# Interface edits in a minibinder against a Bacillales tail assembly chaperone

The target is a tail assembly chaperone from Bacillales.

Target sequence: MKAITDIQIPDVPWHRLTTAYGRGTDIPRFIKEKQYASLAGLIEHQGTLWQVTPWTILVLMEKLRTVEPVQVSIEEIDLYLAVASALADQDIQDVGSIKSMKELLDDKYLWPEQEDGDEEEWEEEEPRGYEPDPFYGYYYFSGVLLKQGVAEFTRIMSRNEDLAPRIRELLALLKRITAE

Starting binder sequence: MKKISFADFEGFSPEQQEIFQRLEEAFGEIIQIAKKLGFNPLELYPLHKIYRRVHKKLKKIFEEENEE

Predicted starting complex, target first:
Amino acid sequence: MKAITDIQIPDVPWHRLTTAYGRGTDIPRFIKEKQYASLAGLIEHQGTLWQVTPWTILVLMEKLRTVEPVQVSIEEIDLYLAVASALADQDIQDVGSIKSMKELLDDKYLWPEQEDGDEEEWEEEEPRGYEPDPFYGYYYFSGVLLKQGVAEFTRIMSRNEDLAPRIRELLALLKRITAE
Amino acid sequence: MKKISFADFEGFSPEQQEIFQRLEEAFGEIIQIAKKLGFNPLELYPLHKIYRRVHKKLKKIFEEENEE
């Protein structure tokens, strides 16, 4: 059985995980500042998910457990819709040798600590984290985490009528996702 | 037309932003065609890698143009 939450959220090495546009260094700030539109563009691009995606969803799902439904923005729901749409377009059922989300942080899958290098040259020669098993892991665990949020999405929908149509759409997408 | 959804472009001129938007639209069309042809996410990753490199180089060029 695959373990979902083996790591304390503060331990995520965001600067060593890629977004659609580079390192995930700014992800924690965007979460704290609730910049959900910017965050969505980093974690999902044209149906592709990234190394940061499952960790971003993990943090956001934890925050949803205590959020007041009326304070949830449409941009946050749209972020979940974008990720769910990317997952629904795929049939990712096998992560091979990956046993838990913790393994996605193995050093061999991470970008180097040094941020000032020539990332273009580095990416051409050492494409870390995009071998089949970890790559499909970024999709699989994102799906598992979003599906674990169904109770919270339902709670928000029942107490925030303005978000209800979008959350209803999100719940429909989550039913199509095959992640367990 | 799909719009870019993050604020990284606020320091760029309208003309520079239009170029980023055209790049995004062209890439999106390629991805949509490839998905209809049955390409899976791992097969599409090299296209995203090239896109990210093009985007990063373009961003650097515009940032250097904007420095005085």

All structures and binding outcomes described here are computed, and none comes from an experiment.

## 1. Y45F

Y45F, in binder helix 3, gives a predicted gain and becomes the incumbent. Tyrosine rests against target W50 and Y130, while phenylalanine also reaches W122, P127 and F135. This largely aromatic patch probably suits a side chain with no hydroxyl to bury.

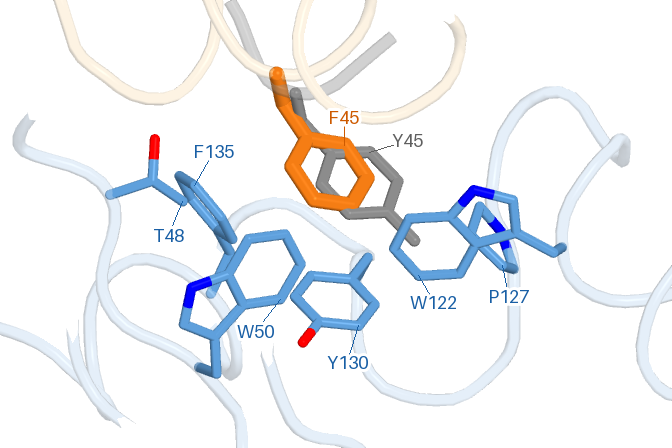
Y45F, with the old side chain in gray, the new one in orange, and target residues including W50, Y130 and F135 in blue. Dashes in these pictures mark polar contacts in a single prediction; the discussion ignores those that don't recur across predictions.

## 2. H55F

With H55F, later in helix 3, predicted affinity decreases, so histidine stays. Either ring lies against target Y21, which leaves the loss unexplained locally. Elsewhere, binder F45 and K49 lose interactions with target W122.

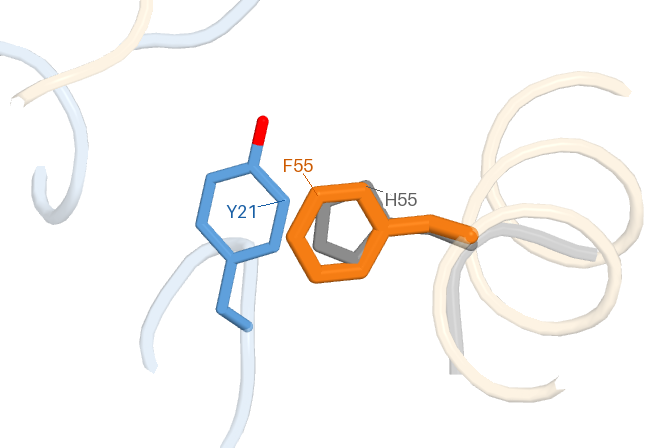
H55F beside target Y21.

## 3. H48E, K49R and H55Y

Together, the helix 3 edits H48E, K49R and H55Y are predicted to stabilize the complex, and all are carried forward. Binder E48 hydrogen-bonds to the side chains of target H45 and T48, whereas histidine bonded to H45 through its backbone. R49 gives up lysine's contacts with target W122 but extends its backbone bonding from E124 to E123 and E125, as arginine's broad donor group allows. Y55 stays against target Y21. No single edit can be credited.

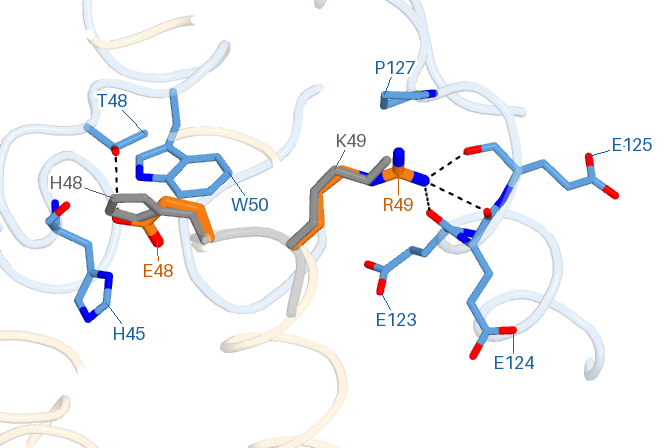
K49R and H48E with target H45, T48, W50 and E123 to E125.

## 4. N40K

N40K, in the loop before helix 3, leaves predicted affinity essentially unchanged and is not kept. Asparagine only grazes target Q90 and Y136, and lysine finds no lasting partner, suggesting that the position contributes little.

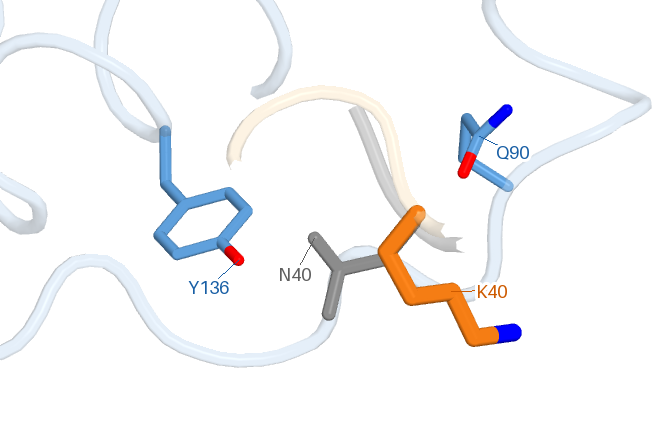
N40K with target Q90 and Y136.

## 5. E24P, P41V and F45M

Combining E24P in helix 2 with P41V and F45M in helix 3 causes a large predicted loss, and the incumbent stands. In the incumbent, E24 hydrogen-bonds to target H45 and Q46, while P41 and F45 cover a surface that includes target W50, F135 and Y139. The variant cannot be placed reliably on the target, so its contacts are unknown. Proline cannot make glutamate's bonds and may distort helix 2, but its effect is not isolated.

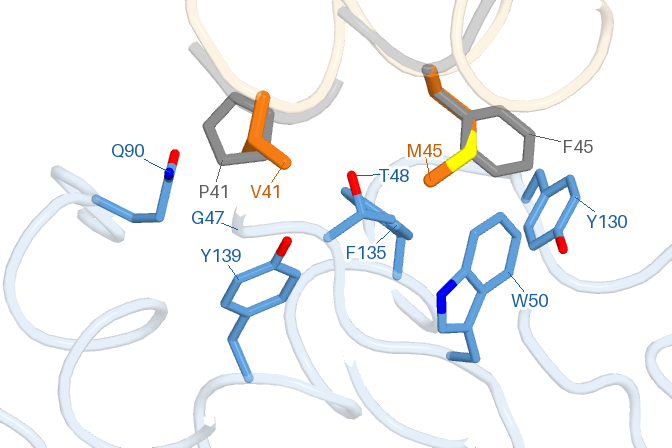
F45M and P41V with target W50, Q90, Y130, F135 and Y139.

## 6. R52K

The helix 3 edit R52K is computed to be unfavorable and is dropped. Arginine hydrogen-bonds to target T18 and the T19 backbone and forms a salt bridge with E123. Lysine keeps the T19 bond and leans on Y21 and W122, but loses the links to T18 and E123. Positive charge alone appears insufficient to replace arginine's branched tip.

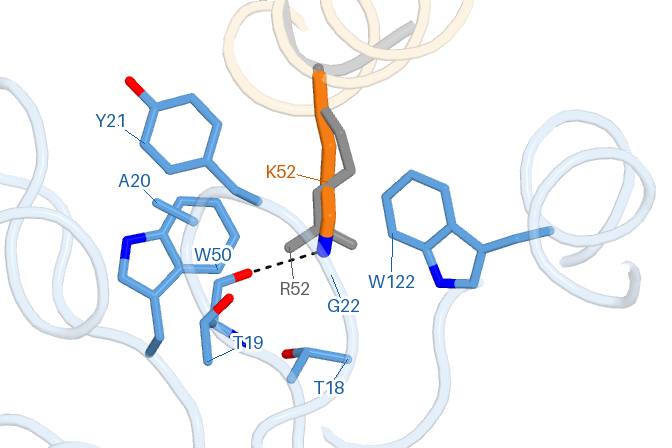
R52K with target T18, T19, Y21 and W122.

## 7. E24D, F27P and E48F

Predicted affinity decreases sharply with E24D, F27P and E48F, which are discarded. In helix 2, D24 still bonds to target H45 and Q46, but P27 hardly reaches these residues, which F27 had covered. F48 sits against target T48 and W50 without glutamate's hydrogen bonds. Both the missing bonds and a proline within the helix are plausible causes.

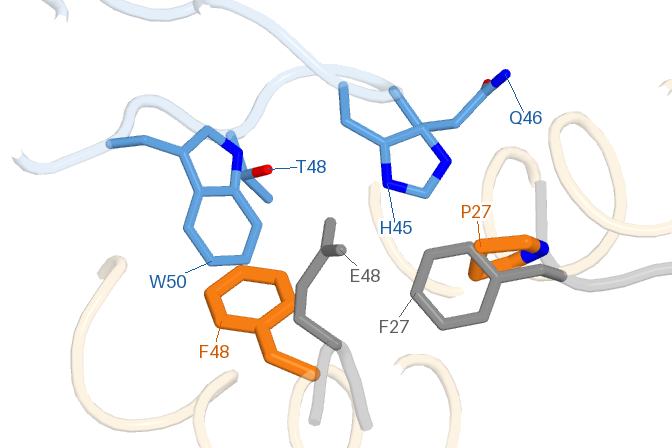
E48F and F27P with target H45, Q46, T48 and W50.

## 8. S5P, P41A and E48Q

The variant with S5P, P41A and E48Q is computed to be about neutral, so the incumbent remains. Binder loop position 5 stays peripheral. A41 loses proline's contact with target I92 but retains Q90, F135 and Y139. Q48 preserves the hydrogen bonds to target H45 and T48, hinting that bonding matters more here than negative charge.

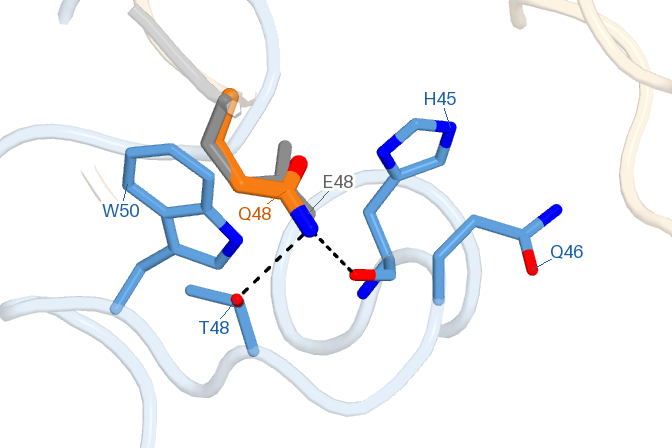
E48Q with target H45, Q46, T48 and W50.

## 9. Y51R

Y51R, in helix 3, brings no appreciable predicted change and is not adopted. Tyrosine hydrogen-bonds to target Y21 and lies against Y21 and H45. Arginine instead bonds to H45 and the A20 backbone, while binder F27 loses its packing and F6 gains some. These exchanges may roughly cancel.

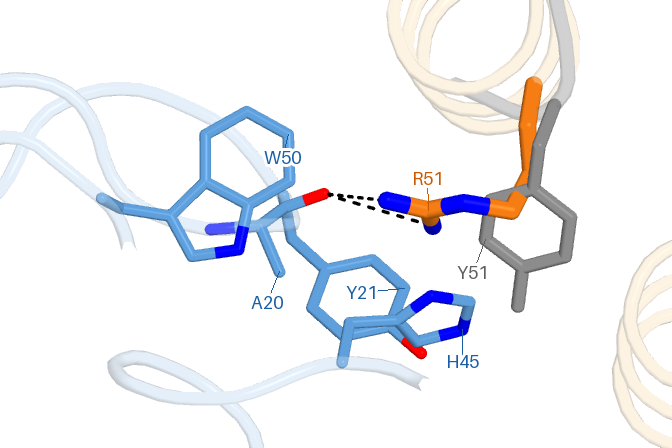
Y51R with target A20, Y21, H45 and W50.

## 10. F6L, I31F and E48L

F6L, I31F and E48L are together predicted to destabilize the complex greatly, and none is retained. Position 6, in helix 1, has no persistent target contact before or after, and position 31, in helix 2, meets target Q46 either way. L48 touches target T48 but loses the hydrogen bonds and the packing with H45 and W50. Binder F27 also loses its contacts. The nonpolar residue at 48 is a likely contributor, although the other edits may share the cost.

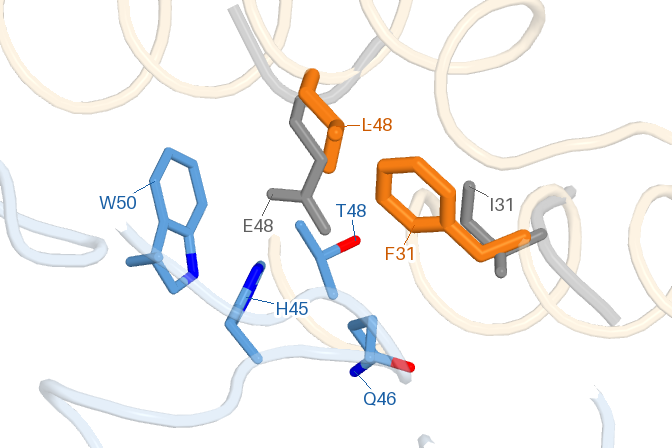
E48L and I31F with target H45, Q46, T48 and W50.

## 11. L42F, E48M and Y51W

A predicted loss follows the helix 3 edits L42F, E48M and Y51W, leaving the incumbent in place. F42 adds target Y130 to leucine's contacts with P132, F135 and Y136. M48 and W51 retain their predecessors' packing, but M48 loses the hydrogen bonds to target H45 and T48, and W51 the bond to Y21. Added nonpolar contact apparently does not compensate.

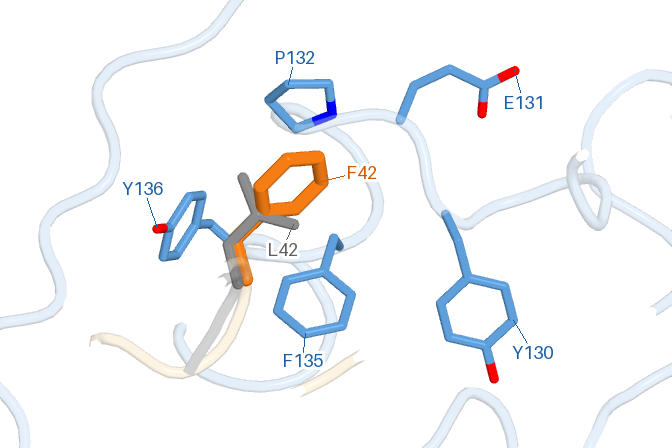
L42F with target Y130, P132, F135 and Y136.

## 12. E48P

E48P alone decreases predicted affinity and is rejected. Proline remains against target T48 and W50 but forms no bonds to H45 or T48, and binder F27 loses contact with target H45 and Q46. This fits a need for hydrogen bonding at position 48, though proline may also strain helix 3.

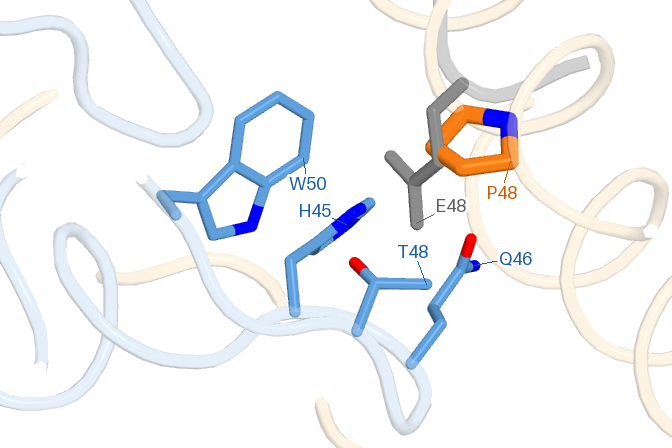
E48P with target H45, Q46, T48 and W50.

## 13. K35Q

Predicted affinity holds steady with K35Q, in helix 2, and the incumbent keeps lysine. Its hydrogen bond to the backbone of target Q46 gives way to glancing contact with Q46 and G47, so that bond seems dispensable.

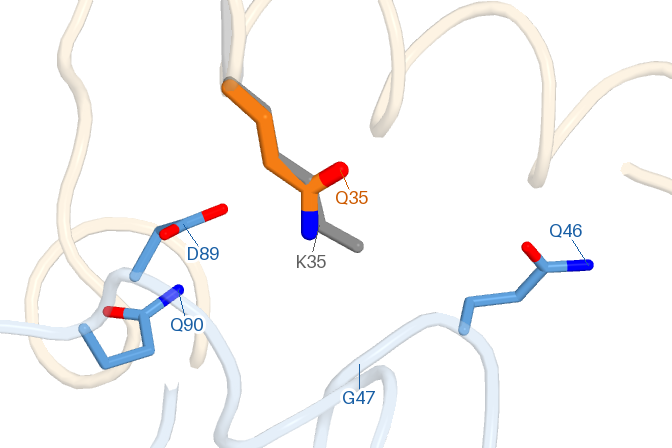
K35Q with target Q46, G47, D89 and Q90.

## 14. F45I

With F45I, predicted affinity increases, making this variant the incumbent. Isoleucine keeps target W50, Y130 and F135 while giving up T48 and P127, and binder L42 now reaches Y130. A compact, branched side chain may let helix 3 fit the aromatic patch better, even with fewer partners of its own.

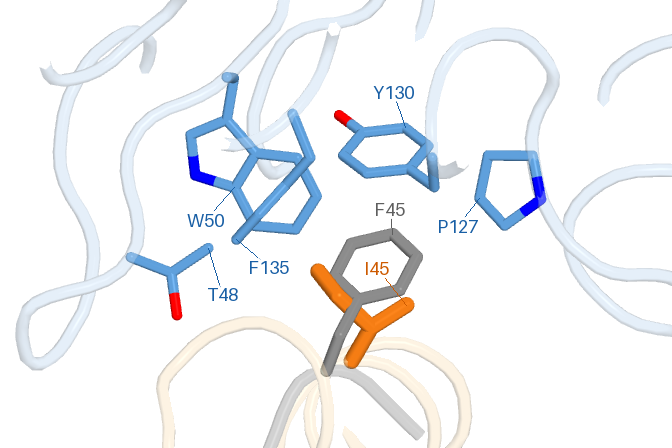
F45I with target T48, W50, P127, Y130 and F135.

## 15. I45F, Y51H and K56L

The helix 3 combination I45F, Y51H and K56L is computed to be unfavorable and is set aside. F45 regains target T48 and P127, but reverses an edit that was favorable alone. H51 lacks tyrosine's hydrogen bond to target Y21, and L56 cannot form lysine's salt bridge with E119. Each edit could contribute.

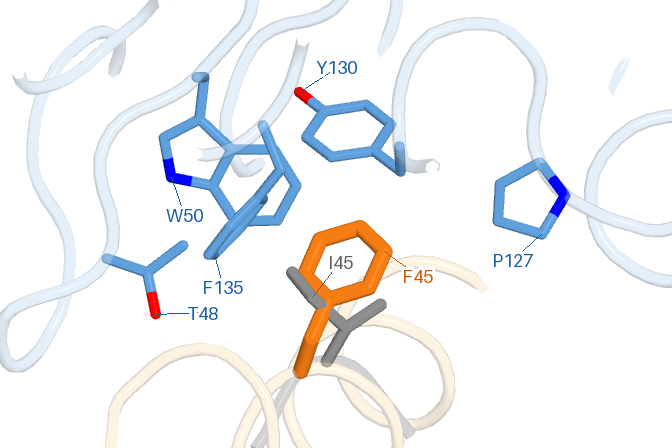
I45F with target T48, W50, P127, Y130 and F135.

## 16. S5H

S5H, in the binder's N-terminal loop, has no clear effect on predicted affinity and is not kept. Serine brushes target A37 and S38, whereas histidine settles on A37, an edge contact that appears to add little.

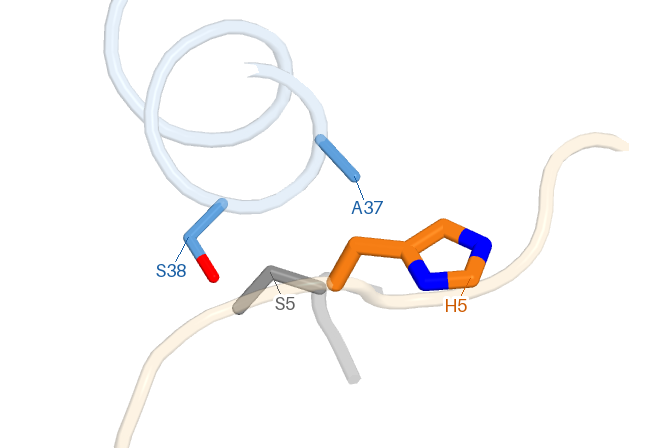
S5H with target A37 and S38.

## Final design and predicted preferences

The best design is variant 14, which carries Y45I, H48E, K49R and H55Y relative to the start. It shows a large predicted gain over the starting binder, and its interface is modelled with confidence.

Final binder sequence: MKKISFADFEGFSPEQQEIFQRLEEAFGEIIQIAKKLGFNPLELIPLERIYRRVYKKLKKIFEEENEE

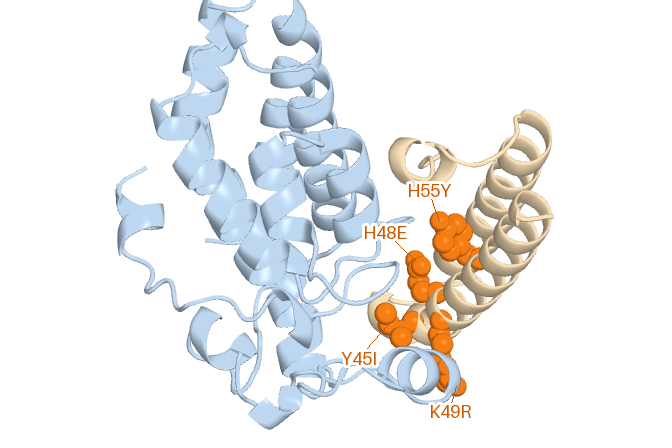
The final complex, with the target in pale blue, the binder in pale orange, and side chains that differ from the start as orange spheres.

The predictions favor an interface carried mainly by binder helix 3. Its first turns need nonpolar side chains at 41, 42 and 45 for the patch formed by target W50, Y130, F135 and Y139. At 45, isoleucine is preferred to phenylalanine, and phenylalanine to tyrosine. Position 48 is best served by a hydrogen-bonding partner for target H45 and T48, either glutamate or apparently glutamine.

Further along, the favored design presents basic R49, R53 and K56 to the target's acidic stretch from E119 to E124. Arginine is preferred to lysine at 52, where it bonds to target T18. Binder Y51 and Y55 lie against target Y21, although arginine is tolerated at 51. From helix 2, E24, F27 and I31 engage the target loop at H45 and Q46.

The predictions argue against phenylalanine at 55, nonpolar residues at 48, and new prolines within the helices, although the last two conclusions rest largely on combined edits. The edits tried at binder positions 5, 35 and 40 offer no predicted benefit.